Editing a nanobody against a DsrE/DsrF-like protein

The target was a DsrE/DsrF-like family protein from Candidatus Lokiarchaeota, possibly a single domain of the full protein.

Target sequence: MESVLVMCNSGPFGTNSTYESIRLGSGFMGLGEDINCKILFYGDAVLSVKKNLNSGKIGMDSFEEGLEMADLSELPIIVIEEDLITRGMTTRDLFEFEDCPIQVIKENQLGEIMTQFDAVFQM

The binder was a nanobody (VHH) of 125 residues.

Starting sequence: QVQLQESGGGLVQPGGSLRLSCAASGFTLLPDAMGWFRQAPGKEREFVAASSWSGRRTNYADSVKGRFTISTDNAKNTVYLQMNSLNSGDTAVYYCAAVRGSRNVRLRPETINYWGQGTQVTVSS

Modelled complex:
């Protein structure tokens, strides 16, 4: 049994880090039901899950494909509430997945959450 | 502290229906799979049904396929078991179960991280 947390704190603008994190996580989920992956977007990466983001204007053609990939892979995405607040966001601003809503955690919960995973990767 | 609270059990006539609910609280992250087990007097606890938290993957014991339906309501952190066409063999205490770290919907009792307290279902004339 392997559980993996992929952490990313780079925003969607000018980099591919959030898209690549989703690709990595989706790849882990594709290995089978005994492999479990979740993504933590924190810092500027929380902007990657803001609804109505037009990634095409920032040169990231695959951003919408990334969100679709995460949805199809049933890849859970976690964000930190404090990072939303700092950037003027609320939970109402988050992209709305049909079946796997984005989970919002508090910064002080992150340490305990990391212990739930066999591996933690920082992208 | 994680808690699973079942409700909806009771007495029902053969052929009748019941809907069980299991409300989950105290999780810092949602469980990866949830399901139902049942235990009749003098028997071991047996698997009934499971769902991934997304609801997209489910598994049922052969004895309940076509009669029972598991579903989830992520907004309420609740999993449901719709039980139709009940018969006396369905009489048991039904337990909600939650798993963390695995998305496998073929649940086994020894891999369950959290159990509810149980709700009695009795099918009787």
């Amino acid at each position: 049994m392997e559980s993996v947390l992929v952490m990313c704190n780079s925003g969607p603008f000018g980099t591919n880090s959030t898209y690549e994190s989703i690709r990595l996580g989706s790849g882990f989920m594709g290995l089978g039901e005994d492999i479990n992956c979740k993504i933590l977007f924190y810092g500027d990466a929380v902007l990657s899950v803001k609804k109505n983001l037009n990634s095409g204007k920032i040169g990231m053609d695959s951003f919408e494909e990334g969100l679709e990939m995460a949805d199809l892979s049933e890849l859970p995405i976690i964000v930190i509430e404090e990072d939303l607040i700092t950037r003027g966001m609320t939970t109402r601003d988050l992209f709305e997945f049909e079946d796997c809503p984005i989970q919002v955690i508090k910064e002080n919960q992150l340490g305990e959450i990391m212990t739930q995973f066999d591996a933690v990767f920082q992208m | 502290q994680v808690q699973l609270q079942e409700s909806g059990g009771g007495l029902v006539q053969p052929g009748g229906s019941l809907r069980l609910s299991c409300a989950a609280s105290g999780f810092t992250l949602l469980p990866d799979a949830m399901g139902w087990f049942r235990q009749a007097p003098g028997k071991e606890r047996e698997f009934v049904a499971a769902s991934s938290w997304s609801g997209r993957r489910t598994n049922y014991a052969d004895s309940v396929k076509g009669r029972f339906t598991i579903s989830t309501d992520n907004a309420k952190n609740t999993v449901y078991l719709q039980m139709n066409s009940l018969n006396s063999g369905d009489t048991a205490v039904y337990y909600c179960a939650a798993v963390r770290g695995s998305r496998n919907v073929r649940l086994r009792p020894e891999t369950i991280n959290y159990w509810g307290q149980g709700t009695q279902v009795t099918v009787s004339s």

The site on the target included a loop carrying Glu33 and Asp34, strand residues such as Asn36, Lys38, Ile78 and Gln103, an acidic region around Asp71, Glu74 and Asp99, and a helix running through Gln109, Ile113 and Gln116. Residues are numbered sequentially along each chain, without an antibody numbering scheme.

All structures and binding effects described here came from computation, and none from experiment. Each variant was built on the best design up to that point, called the reference, and compared with it. Edits always refer to the binder.

1. R57N reduced predicted binding. In the starting design, Arg57 of CDR2 lay against the target's Glu33 and formed salt bridges with both Glu33 and Glu74. Asparagine, shorter and uncharged, only grazed Glu74. The loss probably reflected the removal of a long, positive side chain from between acidic groups, and the starting design remained the reference.

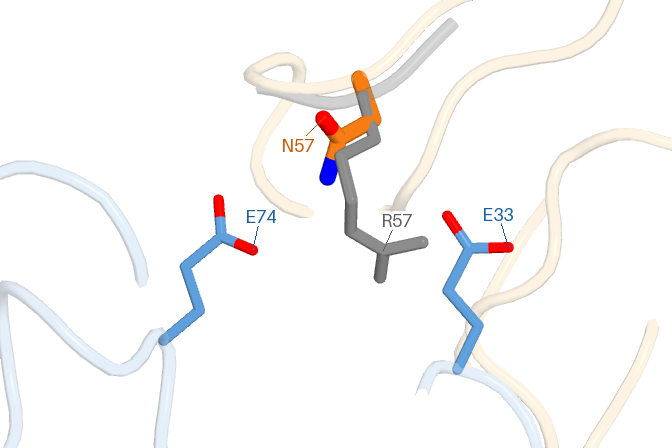
R57N with target Glu33 and Glu74, showing the old side chain in gray, the new one in orange and target residues in blue. Dashes in these pictures mark polar contacts in a single prediction; the description keeps to bonds found in a majority of the models.

2. L30D left predicted binding essentially unchanged. Leu30 in CDR1 rested against the target's Gln103 and hydrogen-bonded to it through the backbone, and aspartate did the same. A backbone bond needs no particular side chain, which may explain why a swap from hydrophobic to charged mattered so little. The edit was not kept.

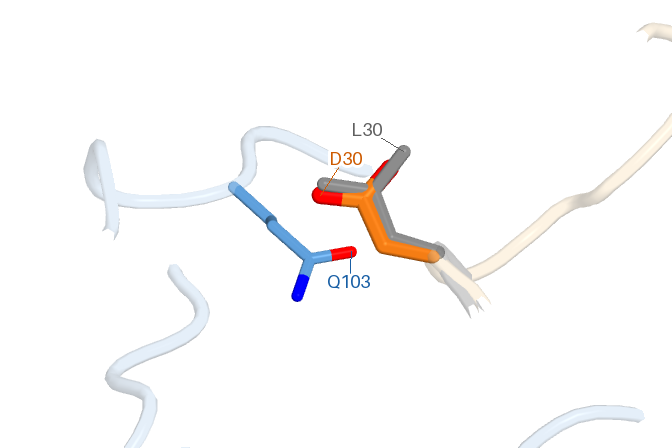
L30D shown with Gln103 of the target.

3. V105K brought a large predicted loss. Val105 in CDR3 had only brushed the target's Glu33, and with lysine there the model could not place the binder with confidence. A positive charge near an acidic loop looks attractive, and the old contact does not explain the result. Valine may have helped to shape CDR3 itself, and it was retained.

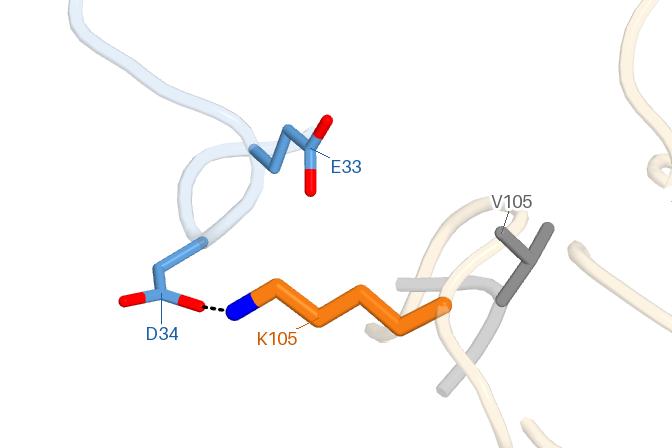
V105K beside target Glu33 and Asp34.

4. S102T had no clear predicted effect. Ser102 in CDR3 sat at the margin of the target's Glu33, Asp34 and Asn36. Threonine, larger by a methyl group, settled against the target's Met1, while the binder's neighboring Arg103 stopped leaning on Asn36. These small shifts may have offset each other, and the reference stayed as it was.

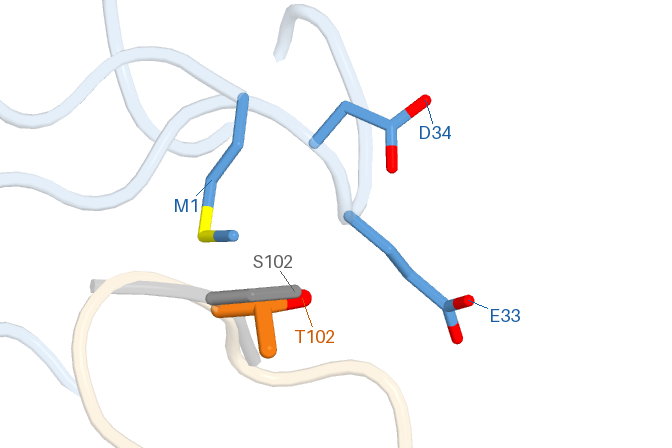
S102T with target residues Met1, Glu33 and Asp34.

5. N104K improved predicted binding. Asn104 in CDR3 had made only faint contact with the target's Glu33 and Asp34, whereas lysine formed a salt bridge with Asp34. The gain came even though the binder's Thr28 lost its hydrogen bonds to Glu112 and Gln116, and its Arg103 lost a backbone-to-backbone bond with Glu33. Reach and positive charge apparently suited this acidic loop at position 104, although the same residue had fared badly one position along. This variant became the reference.

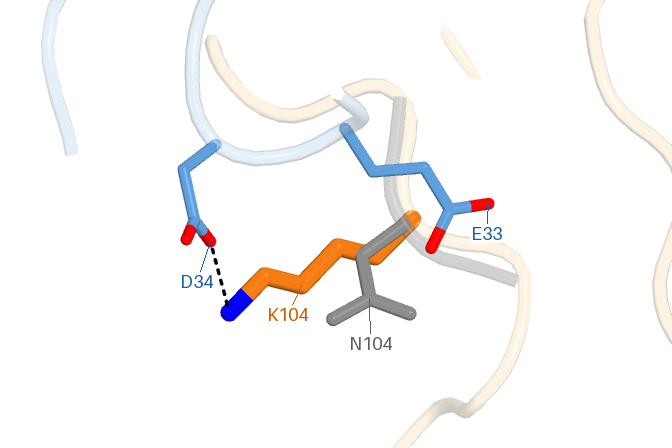
N104K next to the target's Glu33 and Asp34.

6. R103F made the nanobody far less likely to bind, by the model. Arg103 in CDR3 had hydrogen-bonded to the backbone of the target's Met29, Gly32 and Ile35 while lying against Met29 and Asn36. The phenylalanine variant gave no reliable arrangement of the complex. Arginine's guanidinium group can donate hydrogen bonds to several backbone carbonyls at once and a phenyl ring cannot, so the edit probably removed an anchor. Arg103 stayed.

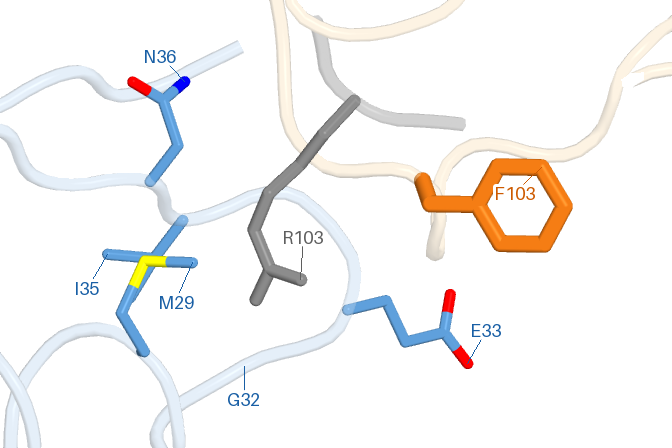
R103F among target residues Met29, Gly32, Glu33, Ile35 and Asn36.

7. D32N had a strongly negative predicted effect. Asp32 in CDR1 had formed a hydrogen bond with the target's Asn36 and a salt bridge with Lys38, and asparagine scarcely reached either. Elsewhere, the binder's Arg56 lost a salt bridge with Glu74 and came to rest on Asp99, and its Arg103 moved against Glu33. Because asparagine is nearly the same size and shape as aspartate, the result pointed to the negatively charged carboxylate as the important feature. The edit was dropped.

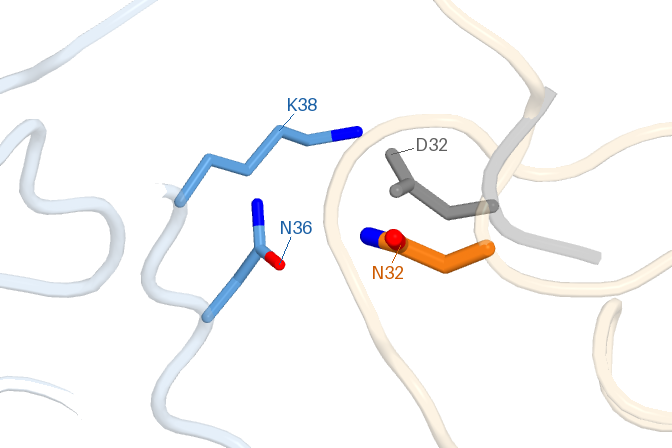
D32N facing Asn36 and Lys38 of the target.

8. With R100S, predicted binding was about the same. Arg100 in CDR3 had lain against the target's Gln116, and serine kept no consistent contact with the target. That contact therefore seemed to contribute little, a reminder that a residue can touch the target without doing much to hold it. With nothing gained, the reference kept arginine.

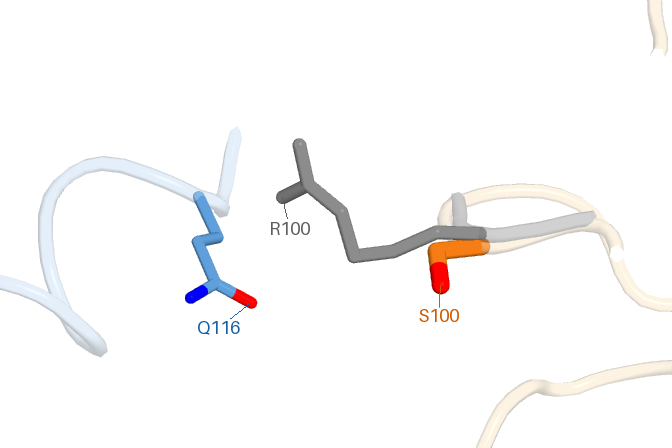
R100S and the target's Gln116.

9. D32F sharply reduced predicted binding. The model found no dependable position for the binder once the aspartate that engaged the target's Asn36 and Lys38 was gone. Phenylalanine offered neither charge nor hydrogen bonding, and it brought a bulky ring to a polar spot. As with asparagine, the missing carboxylate was a likely cause, and Asp32 was kept.

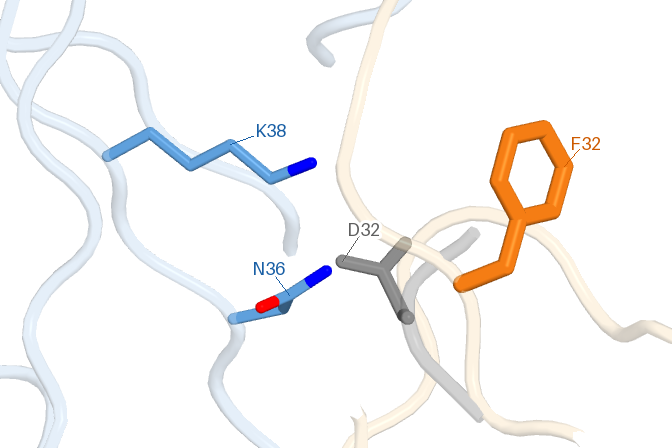
D32F laid onto the earlier design's pose, with target Asn36 and Lys38.

10. L29V produced a predicted loss. In the reference, Leu29 of CDR1 nestled against the target's Ile78, Gln103 and Ile113. Valine still touched the isoleucines but no longer reached Gln103. The binder's Thr28 gained contact with Ile105, and its Arg56 lost the salt bridge with Glu74. The shorter side chain probably filled this largely hydrophobic patch less well, and leucine stayed.

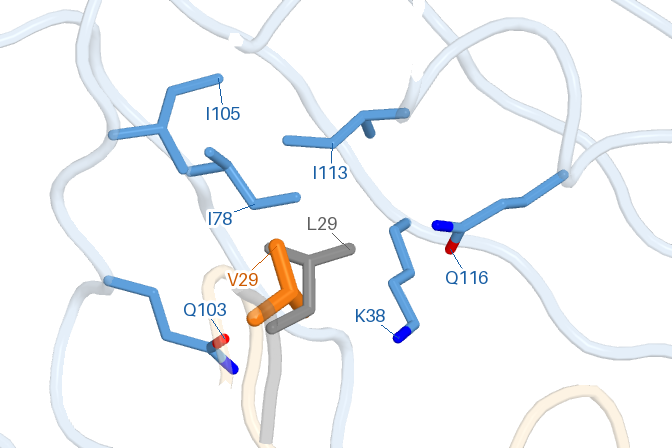
L29V with target residues Lys38, Ile78, Gln103, Ile105, Ile113 and Gln116.

11. The predicted effect of G101F was strongly negative. Gly101 in CDR3 had just skimmed the target's Met1, Ser3 and Asn36. Phenylalanine pressed against Ser3, Lys38, Gln116 and Phe117, and its backbone hydrogen-bonded to Asn36. The binder's Thr28 also gained hydrogen bonds to Gln103, Glu112 and Gln116, though it left Gln109. However, the binder's Asp32 lost its hydrogen bond to Asn36, and its Ser54 lost the one to Glu74. The ring may have shifted the binder enough to disturb interactions worth more than the new ones, and the edit was discarded.

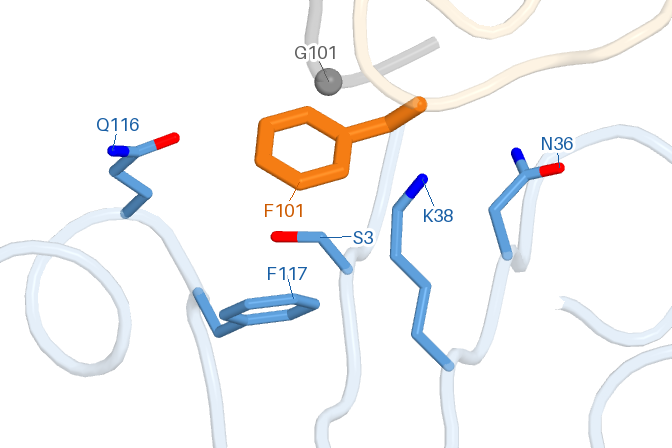
G101F amid the target's Ser3, Asn36, Lys38, Gln116 and Phe117.

12. S54E left the binder much less likely to bind, according to the model. Ser54 in CDR2 had sat against the target's Glu74 and hydrogen-bonded to it. With glutamate, the modelled complex became uncertain. Replacing a small hydrogen-bond donor with a longer, negative side chain beside Glu74 plausibly caused both repulsion and crowding. Serine was retained.

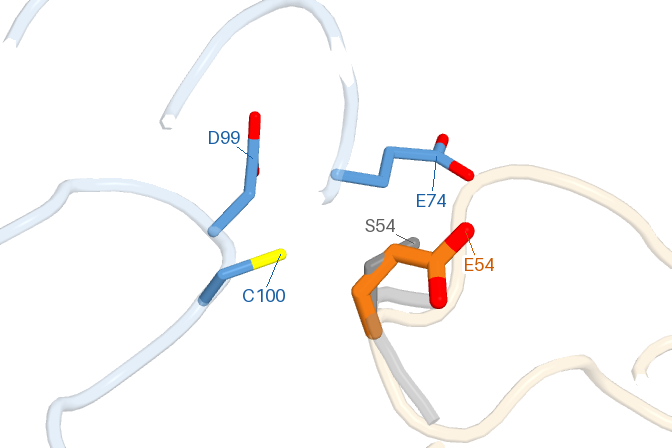
S54E near target Glu74, Asp99 and Cys100.

13. T28F gave a predicted gain. In the reference, Thr28 of CDR1 touched Gln109 and Ile113 on the target's helix, its starting hydrogen bonds having disappeared with N104K. Phenylalanine kept those contacts and extended them to Glu112. The broad ring probably covered more of the helix surface, including hydrophobic Ile113 and the nonpolar stems of its polar neighbors. This variant, carrying T28F+N104K, became the reference.

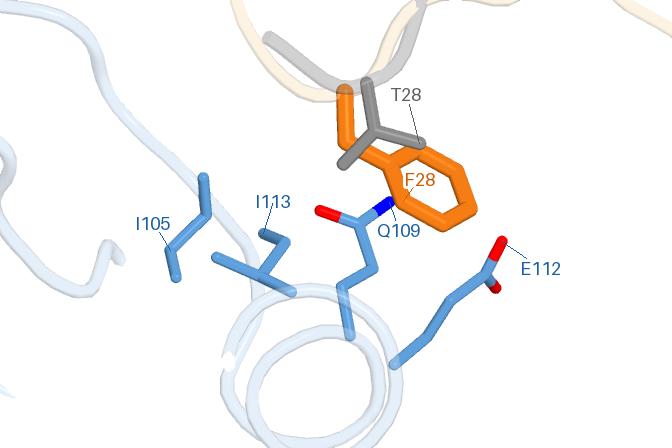
T28F with Ile105, Gln109, Glu112 and Ile113 of the target.

14. R100G led to a large predicted loss. Glycine gave up the contact with the target's Gln116, but serine had done so harmlessly in an earlier reference, so that was an unlikely explanation. Contacts also shifted farther away: the binder's Arg56 lost its salt bridge and hydrogen bond to Asp71 and bonded to the backbone of Leu72, and its Trp53 met the target's Pro101 as framework Asn74 drew away from it. A glycine directly before Gly101 may have made CDR3 too flexible to hold the binder in position. The edit was not carried forward.

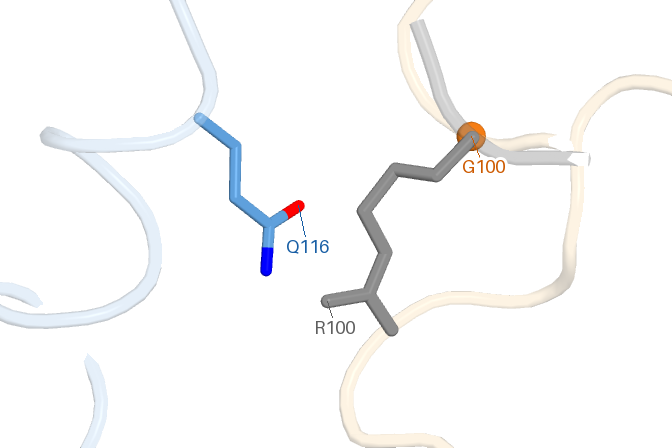
R100G shown with target Gln116.

15. Predicted binding was greatly reduced by D32P. The model yielded no trustworthy placement for this variant. Proline could not reproduce aspartate's hydrogen bond to the target's Asn36 or its salt bridge with Lys38, and its ring may also have distorted the CDR1 backbone. Like asparagine and phenylalanine, it lacked the carboxylate, and the reference again kept Asp32.

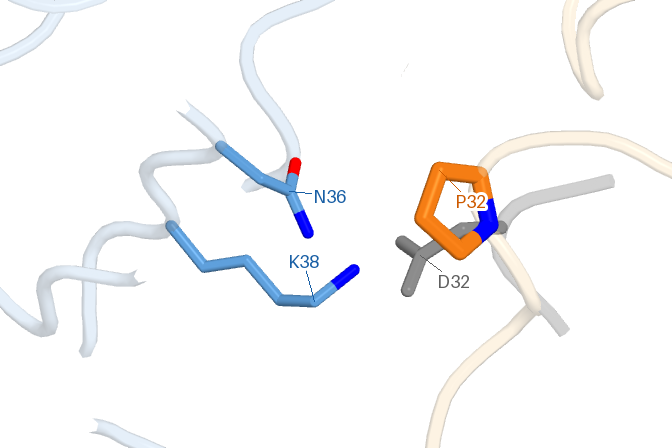
D32P with the target's Asn36 and Lys38.

16. K104H had a negative predicted effect. Lys104 had lain along the target's Glu33 and formed a salt bridge with Asp34. Histidine stayed against Glu33 and hydrogen-bonded to both residues, but the salt bridge was lost. Histidine is mostly uncharged at neutral pH, so this result, together with the original asparagine, suggested that a full positive charge was worth more here than neutral hydrogen bonding. Lysine stayed.

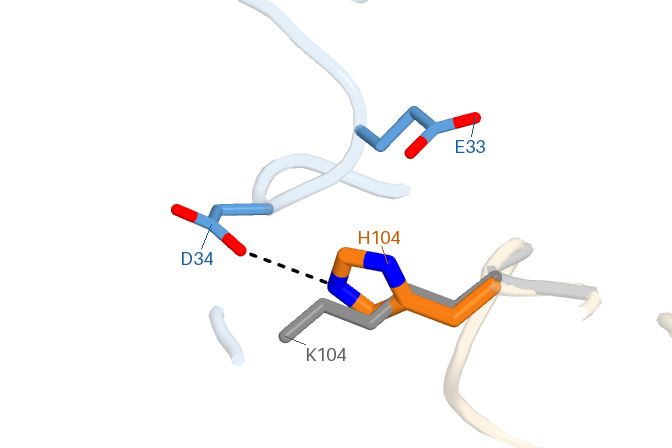
K104H beside Glu33 and Asp34 of the target.

17. L30T made binding less likely in the model. Threonine preserved leucine's backbone hydrogen bond and close contact with the target's Gln103 and added a side-chain hydrogen bond to it, while the binder's Trp53 also came against Gln103. These contacts do not explain the loss. Since aspartate had been tolerated, polarity alone was an unlikely cause, though threonine's branching close to the backbone may have suited the loop poorly. Leu30 was kept.

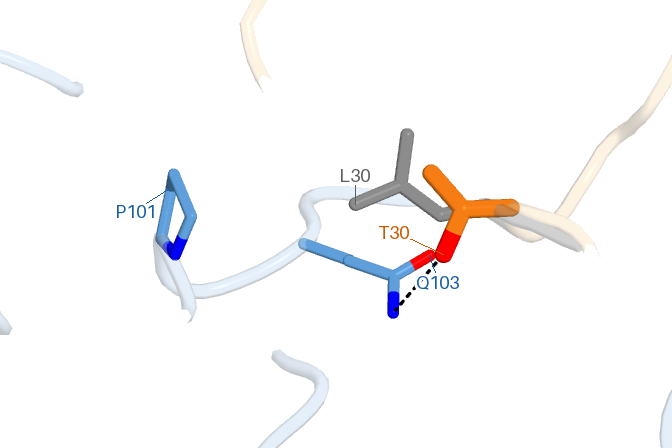
L30T with target Pro101 and Gln103.

The best design overall was T28F+N104K. Its predicted binding was greatly improved over the start, and its interface was modelled with confidence.

Final sequence: QVQLQESGGGLVQPGGSLRLSCAASGFFLLPDAMGWFRQAPGKEREFVAASSWSGRRTNYADSVKGRFTISTDNAKNTVYLQMNSLNSGDTAVYYCAAVRGSRKVRLRPETINYWGQGTQVTVSS

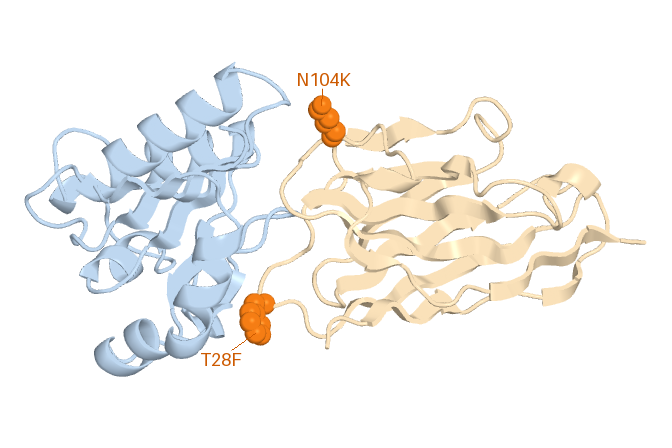
The whole final complex, with the target in pale blue, the binder in pale orange and the side chains that differ from the start as orange spheres.

For this target, the predictions favored a binder that engaged it with all three CDRs. In CDR1, they favored an aromatic ring at position 28 against the helix around Ile113, leucine at 29 against Ile78, Gln103 and Ile113, and aspartate at 32 to pair with Lys38 and Asn36. Position 30 bonded to Gln103 through its backbone and accepted leucine or aspartate. In CDR2, they favored a small hydrogen-bond donor at 54 and arginine at 57, both facing Glu74. The binder's Arg56 also bridged to Asp71, Glu74 and Asp99, although no edit tested it. In CDR3, they favored arginine at 103 to grip the target's backbone at Met29, Gly32 and Ile35, and a positive lysine at 104 for Asp34.

The predictions argued against removing the charge at binder positions 32, 57, 103 or 104, shortening Leu29, or placing an acid at 54. They also disfavored threonine at 30, glycine at 100, a bulky ring at 101 and lysine at 105. Added contacts alone were a poor guide: the modelled gains came from side chains that suited the neighboring target surface while leaving the main anchors in place.